The target is an acetyltransferase from Sinorhizobium, related to the histone acetyltransferase HPA2. Its binding site combines largely hydrophobic strands with neighbouring loops, one of them rich in acidic residues.

Target sequence: MLDEGALPFGLVAHDGATYLGSALIIFCDLEERPQYAPWVAAVWVDADHRRRGIGRALVRRAAEATFDLGHDVAYLCALPEKRSFYEAFGWRRVEEDVGPHGLTVLTFSRGV

Starting binder, a nanobody: QVQLQESGGGSVQAGGSLTLSCAASGYTDNIKITGWFRQAPGKENEGVAAIFRKSGRTTYADSVKGRFTISRDNAKDTVYLRMNSLKPEDTAIYYCASKAWDDSEGDFAIYWGQGTQVTVSS

Computed backbone of the complex, before any changes:
Amino acid sequence: MLDEGALPFGLVAHDGATYLGSALIIFCDLEERPQYAPWVAAVWVDADHRRRGIGRALVRRAAEATFDLGHDVAYLCALPEKRSFYEAFGWRRVEEDVGPHGLTVLTFSRGV
Amino acid sequence: QVQLQESGGGSVQAGGSLTLSCAASGYTDNIKITGWFRQAPGKENEGVAAIFRKSGRTTYADSVKGRFTISRDNAKDTVYLRMNSLKPEDTAIYYCASKAWDDSEGDFAIYWGQGTQVTVSS
Repeated sequence: MLDEGALPFGLVAHDGATYLGSALIIFCDLEERPQYAPWVAAVWVDADHRRRGIGRALVRRAAEATFDLGHDVAYLCALPEKRSFYEAFGWRRVEEDVGPHGLTVLTFSRGV
Repeated sequence: QVQLQESGGGSVQAGGSLTLSCAASGYTDNIKITGWFRQAPGKENEGVAAIFRKSGRTTYADSVKGRFTISRDNAKDTVYLRMNSLKPEDTAIYYCASKAWDDSEGDFAIYWGQGTQVTVSS
């Protein structure tokens, strides 16, 4: 049985012993779209590591953790200029132009 | 752009209560969501509760529903976590985090507090 309250936890991701950034898995990241859950919310990557693929690794780890918790789908929202980054490793566009910042909603599915 | 400072942690016996505060400073009007997260020794960081700054909409982890209440006072730029009926399993370092628009990046960023210890003895 899947329960909205059983879902998401904040995950702080490390690469080895060094803090490289964090990714959060939460129930709601976009209150205009409560029907989508759970969310991989905003990835913070140390400025020194932003251009070395750490962001992709954190997002992928967060999605995998979401699946390990029993969910089949994860969501995120991103600015339009950032969506190609996520699409490059398997996120699919669901909806565009949401909220005051015109965000794109993307989804990633377990093994489908 | 946003700084967060937690307070209100401490030690209590099982069944007790504590209220945590998360005081925000800087560009606080840019905050979209503030949440509480916790990390116990040897465990993954987990989300506890979150609140949207404008609407006041809240979400809770199942493990704390009915016991914890998140609230905010936008005039003081402070988010609270009232924790009742505390259990030893609630022992952790509690962190607040905010997702806020970062004008210099032209995107959202996450800002973390430094954490406050909550210890619940049986």

Every structure and outcome here comes from a model's prediction, not from an experiment. Residues are numbered sequentially along each chain, not by an antibody scheme. Each mutant is compared with the parent sequence, the best design so far. Mutations fall in the binder's recognition loops, CDR1, CDR2 and CDR3.

## Mutant 1

Problem: In CDR1, Lys32 forms a salt bridge with target Asp29 and hydrogen-bonds to its backbone, while Glu105 in CDR3 has no steady partner. What do K32Y and E105I do?

Solution: The modelled interface deteriorates. Tyr32 bonds to the backbone of target Glu31, and Ile105 finds no partner. Losing the salt bridge is a plausible cause.

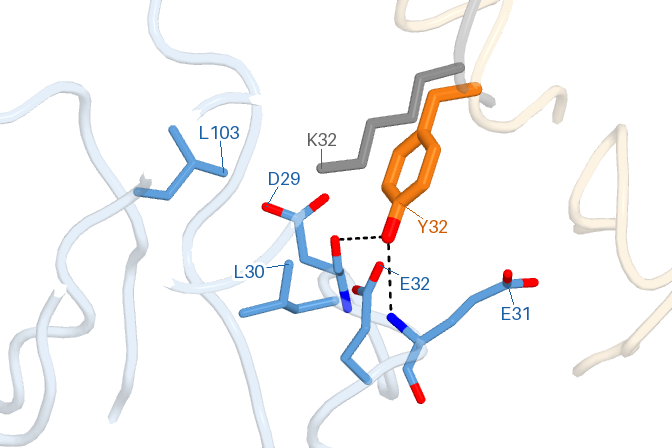
K32Y near Asp29 and Glu31, with the old side chain gray, the new one orange and target residues blue. Only one of the repeated predictions is pictured each time, with dashes for its possible hydrogen bonds; the text counts only contacts that most of the models share.

## Mutant 2

Problem: In CDR3, Phe108 rests against target His101 and Leu103, while Ala109 makes no lasting contact. How do F108M and A109L fare?

Solution: This mutant is far less likely to bind, by the model. It cannot be placed reliably on the target, so contacts do not explain the loss.

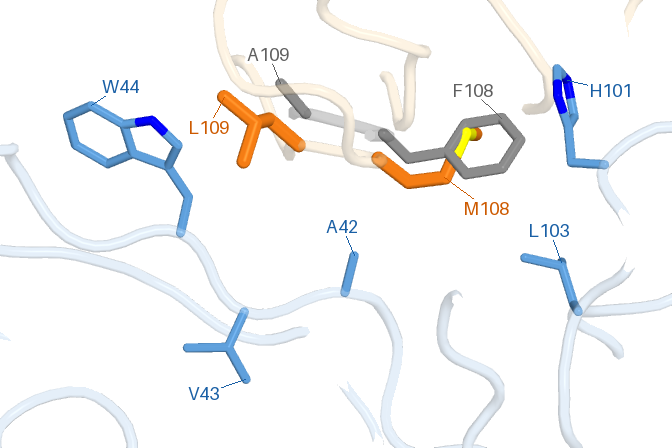
F108M and A109L, with target Val43, His101 and Leu103.

## Mutant 3

Problem: Binder Asp107 touches target Leu79 and pairs with Lys82, while binder Phe108 meets target His101 and Leu103. What follows from D107Y and F108H?

Solution: The pair is predicted to be strongly deleterious, and no dependable binding geometry emerges. Both mutants replacing Phe108 fare badly, suggesting that its ring matters, though neither isolates it.

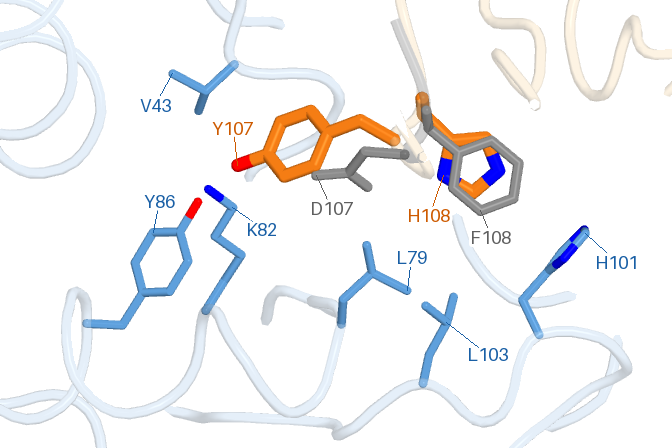
D107Y and F108H, with target Leu79, Lys82 and His101.

## Mutant 4

Problem: Binder Lys32 pairs with target Asp29, and Phe52 in CDR2 lies against target Cys28 and Glu31. What happens with K32R and F52M?

Solution: The mutant is inferior by the score. Arg32 keeps the backbone bond but lacks the salt bridge, and Met52 touches only Glu31. Gains elsewhere apparently fail to compensate. Conserving a charge need not conserve its interaction.

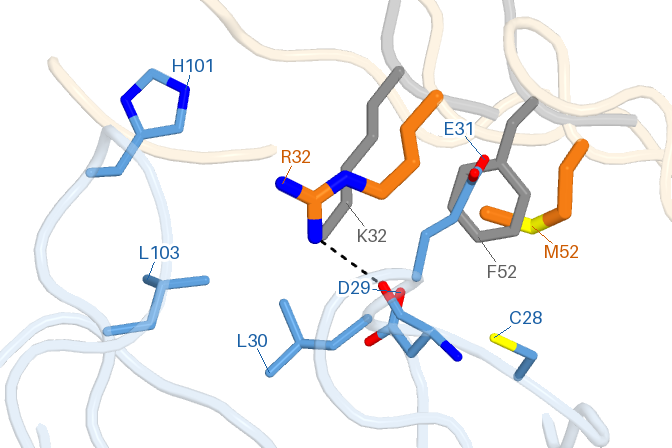
K32R and F52M, with target Cys28, Asp29 and Glu31.

## Mutant 5

Problem: Binder Ile33 only grazes target Cys28, binder Phe52 meets Cys28 and Glu31, and binder Ala50 and Glu105 lack steady partners. What do I33F, A50T, F52L and E105R bring?

Solution: The modelled interface improves, and this becomes the parent sequence. Phe33 reaches target Leu24, Ile26 and Ala41, while Leu52 preserves its position's contacts. Thr50 touches target Pro8, and Arg105 bonds to the backbone of target Trp44. Covering hydrophobic strands with a larger ring probably helps, but no mutation can be credited alone.

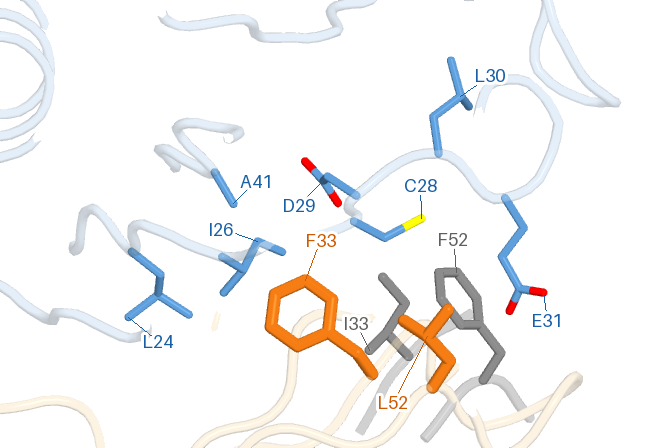
I33F and F52L, with target Leu24, Ile26, Cys28, Glu31 and Ala41.

## Mutant 6

Problem: Binder Asn30 has no stable contact, and binder Ala109 just brushes target Val43. How do N30D and A109G compare?

Solution: The pair is predicted to be beneficial, and both mutations are carried forward. Asp30 hydrogen-bonds to target His101, while Gly109 still only skims Val43. A carboxylate is a good acceptor for histidine, although glycine's backbone freedom may also contribute.

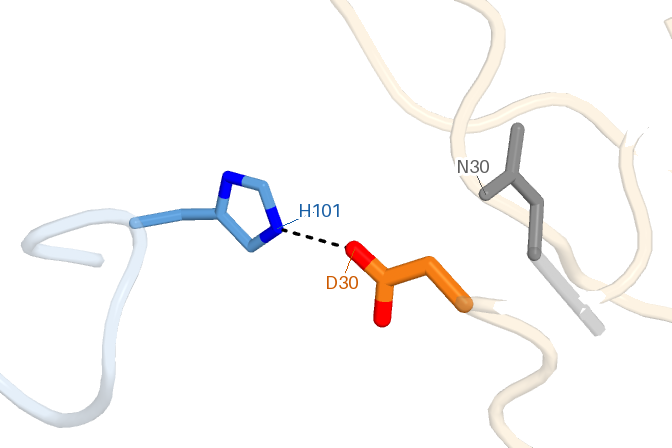
N30D, with target His101.

## Mutant 7

Problem: Binder Leu52 meets target Cys28 and Glu31, and binder Asp107 engages target Leu79 and Lys82. What is the effect of L52F and D107N?

Solution: The change is predicted to be about neutral, and the parent sequence stays. Phe52 adds contact with target Asp29, while Asn107 keeps Leu79 but loses the salt bridge to Lys82. Contacts also come and go elsewhere, so that bridge seems either dispensable or compensated.

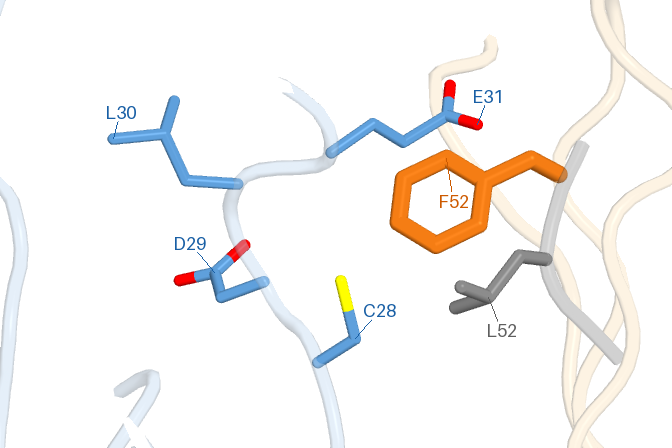
L52F, with target Cys28, Asp29 and Glu31.

## Mutant 8

Problem: Binder Trp101 lies against target Leu79 and His101. Binder Leu52 touches target Cys28 and Glu31, Asp107 engages target Leu79 and Lys82, and Gly109 skims target Val43. What about L52Y, W101S, D107E and G109Y?

Solution: The modelled interface deteriorates sharply. Tyr52 adds a bond to the Cys28 backbone and Tyr109 settles against Val43, but Ser101 has no steady partner and Glu107 keeps only the salt bridge. Losing tryptophan's broad surface and uncovering Leu79 may outweigh the gains.

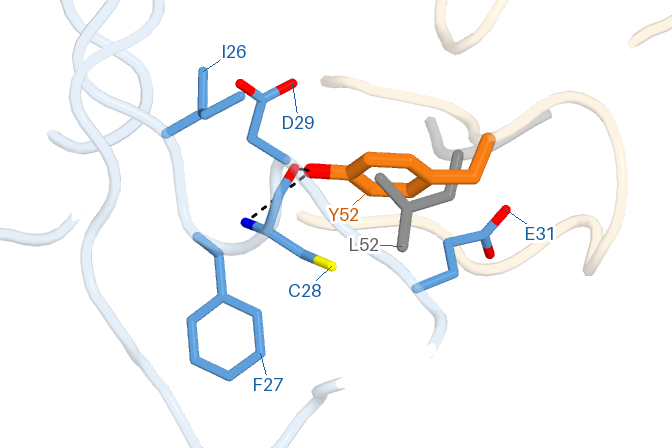
L52Y, with target Phe27, Cys28 and Glu31.

## Mutant 9

Problem: Binder Ile110 nestles among target Ser22, Leu24, Ala41, Ala42 and Val43. Binder Ser55 hydrogen-bonds to target Glu31, Asp107 engages target Leu79 and Lys82, and Gly109 brushes Val43. How do S55G, D107M, G109I and I110E fare?

Solution: By the model, binding becomes far less likely, and no reliable complex forms. Putting a charge into Ile110's mostly nonpolar surroundings could be costly, but the other mutations cloud the cause.

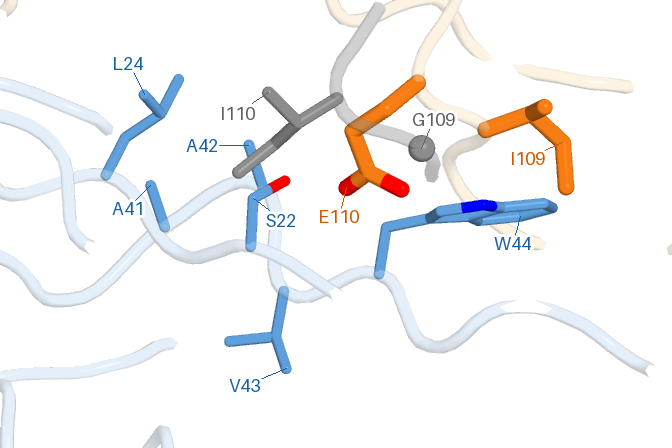
I110E and G109I, with target Leu24, Ala41, Ala42 and Val43.

## Mutant 10

Problem: In CDR2, Thr59 touches target Phe27. In CDR3, Lys99 lies against target Ala41 and Asp29, forming a salt bridge with the latter. What do T59N and K99R do?

Solution: The mutant is superior by the score and becomes the parent sequence. Asn59 still touches Phe27. Arg99 keeps the bridge and the Ala41 contact, and adds a hydrogen bond to the backbone of target Ala42. Its guanidinium group can serve several acceptors at once, which may explain the pair's gain.

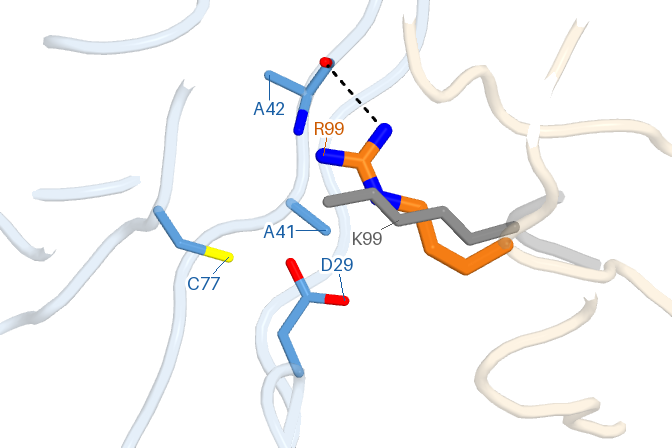
K99R, with target Asp29, Ala41 and Ala42.

## Mutant 11

Problem: Binder Thr50 now touches target Phe27, and the backbone of binder Lys54 bonds to target Glu31. What follows from T50I and K54H?

Solution: Together they are predicted to be deleterious. Ile50 spreads across target Pro8, Ile26 and Phe27, and His54 adds packing against Glu31. Binder Asp62 loses its backbone bond to target Gly5, but the contacts do not clearly explain the result.

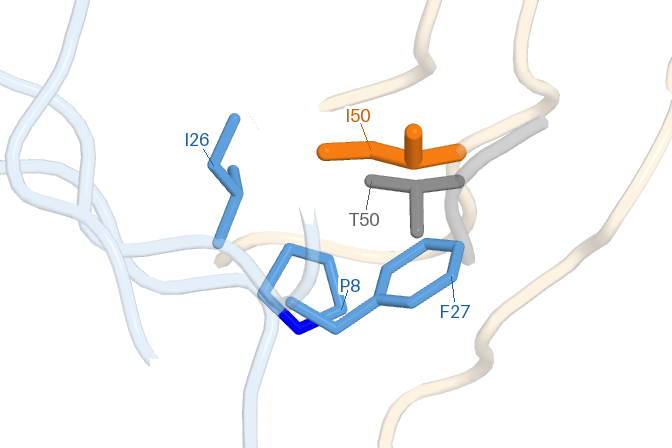
T50I, with target Pro8, Ile26 and Phe27.

## Mutant 12

Problem: Binder Asp30 bonds to target His101, Arg99 links target Asp29 and Ala42, and Ile110 sits on the strands, while binder Ser104 has no steady partner. What happens with D30N, R99I, S104D and I110P?

Solution: The modelled interface deteriorates. Asn30 and Asp104 make no stable contact, Ile99 touches target Leu24 and Ala42, and Pro110 meets only target Ala42 and Trp44. Lost polar bonds and thinner strand coverage are likely contributors.

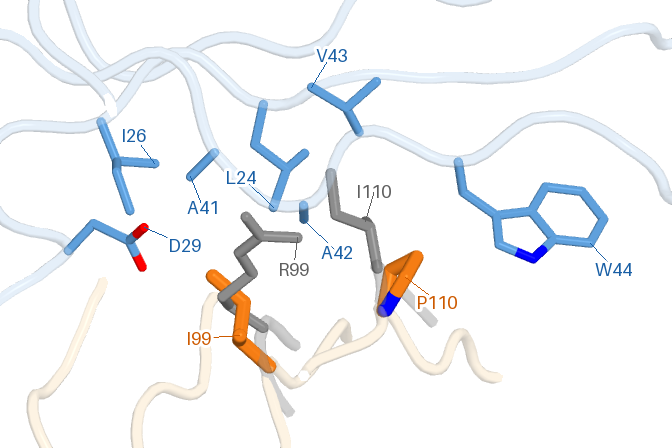
I110P and R99I, with target Leu24, Asp29, Ala42 and Trp44.

## Mutant 13

Problem: Binder Leu52 rests on target Phe27, Cys28 and Glu31, and binder Ser55 hydrogen-bonds to that glutamate. How do L52D and S55D compare?

Solution: This mutant is far inferior by the score. Both aspartates sit near the negative charge of Glu31, and the earlier packing and hydrogen bonds vanish. Repulsion from the acidic loop is the likely reason.

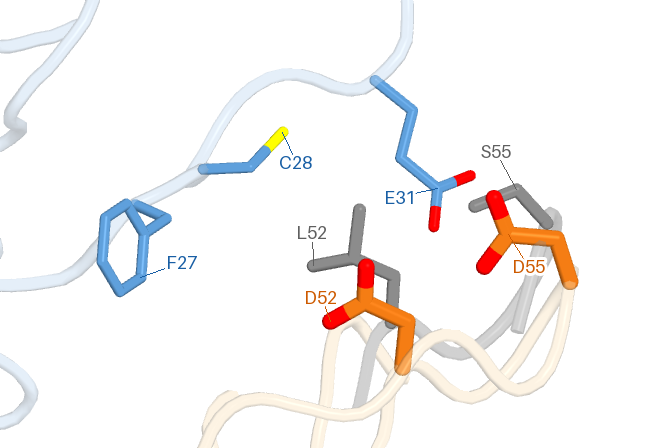
L52D and S55D, with target Phe27, Cys28 and Glu31.

## Mutant 14

Problem: Binder Asp30 bonds to target His101, and binder Lys54 reaches target Glu31 through its own backbone. What do D30F and K54R bring?

Solution: The mutant is roughly level by the score and is not kept. Phe30 leans on His101, and Arg54 retains the backbone bond while adding contact with Glu31. Packing may make up for the lost hydrogen bond to histidine.

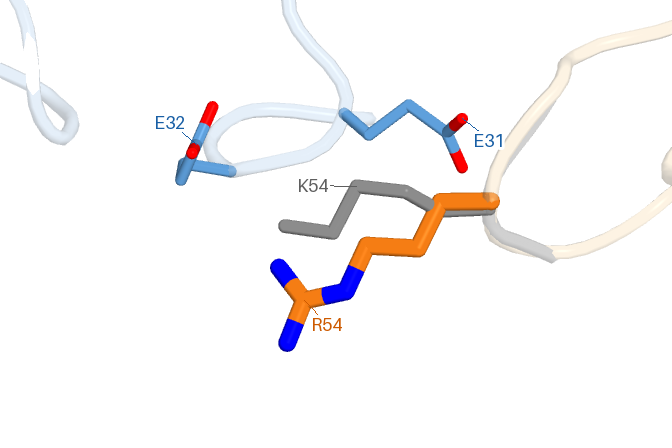
K54R, with target Glu31 and Glu32.

## Mutant 15

Problem: Binder Phe33 covers target Leu24, Ile26 and Asp29, and binder Leu52 meets target Phe27, Cys28 and Glu31. What is the effect of F33Y and L52H?

Solution: The mutant is less likely to bind, by the model. Tyr33 bonds to Asp29 but leaves Leu24, and His52 bonds to the Cys28 backbone but leaves Phe27. Hydrogen bonds to target Glu31 and His101 disappear elsewhere. The new polar contacts seem not to repay these losses.

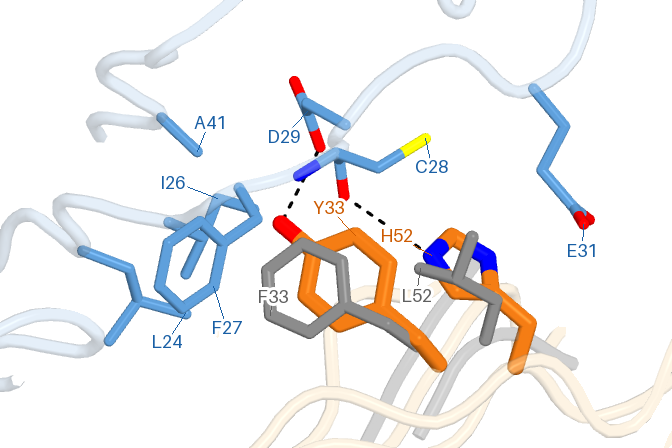
F33Y and L52H, with target Leu24, Phe27, Cys28 and Asp29.

## Mutant 16

Problem: Binder Arg99 and Asp107 form salt bridges with target Asp29 and Lys82, respectively. What about R99L and D107R?

Solution: The combination is predicted to be severely deleterious, leaving no trustworthy structure to inspect. Leucine cannot pair with Asp29, and arginine might repel Lys82, so either mutation could contribute.

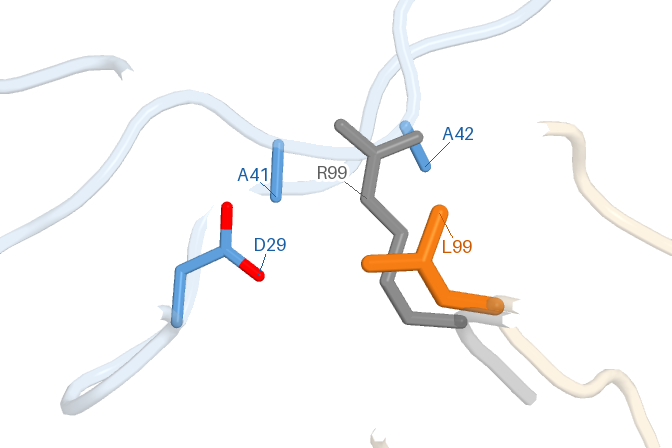
R99L, with target Asp29, Ala41 and Ala42.

## Mutant 17

Problem: Binder Thr50 and Asn59 touch target Phe27, Arg99 links target Asp29 and Ala42, and Ile110 covers the strands. How do T50A, N59T, R99Y and I110P fare?

Solution: By the model, this mutant is much less likely to bind, and its placement is uncertain. Replacing Arg99 and Ile110 together may again be costly, but no contacts show why the loss exceeds that of mutant 12.

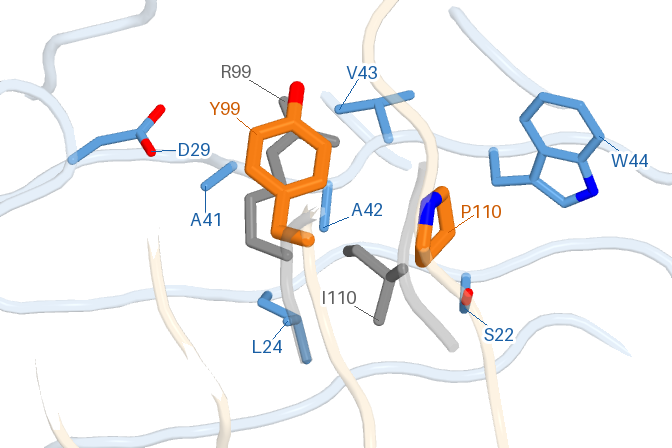
I110P and R99Y, with target Leu24, Asp29, Ala42 and Val43.

## What the target wants

The best design is mutant 10, far superior to the start by the score and with a confidently predicted interface. It carries N30D, I33F, A50T, F52L, T59N, K99R, E105R and A109G.

Final sequence: QVQLQESGGGSVQAGGSLTLSCAASGYTDDIKFTGWFRQAPGKENEGVATILRKSGRTNYADSVKGRFTISRDNAKDTVYLRMNSLKPEDTAIYYCASRAWDDSRGDFGIYWGQGTQVTVSS

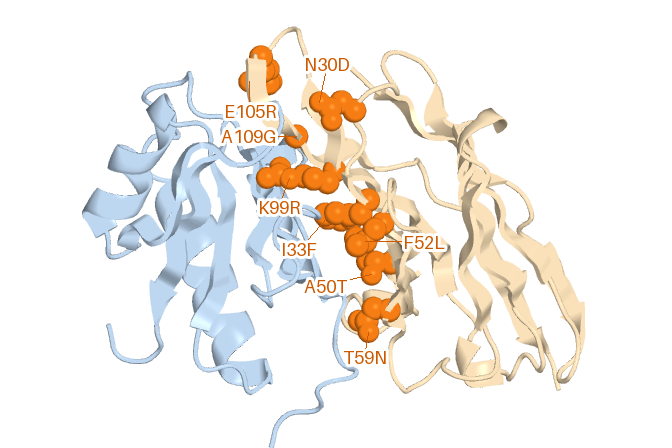
The final complex, with the target pale blue, the binder pale orange and side chains that differ from the start as orange spheres.

The predictions favor hydrophobic cover for the strands around target Leu24, supplied by binder Phe33 and Ile110 with framework Phe37 and Trp112. They also favor keeping the aromatic binder residues Trp101 and Phe108 beside target His101.

At the acidic loop, they favor positive Lys32 and Arg99 facing target Asp29, with a nonpolar leucine or phenylalanine at binder position 52 and hydrogen-bonding Ser55 facing target Glu31. Binder position 30 appears to accept aspartate or phenylalanine, and 107 aspartate or asparagine.

Because every mutant combines mutations, these preferences remain inferences. The predictions argue against acidic side chains near target Glu31, charge or proline at binder position 110, losing the salt bridges to target Asp29, and trading hydrophobic packing for extra hydrogen bonds.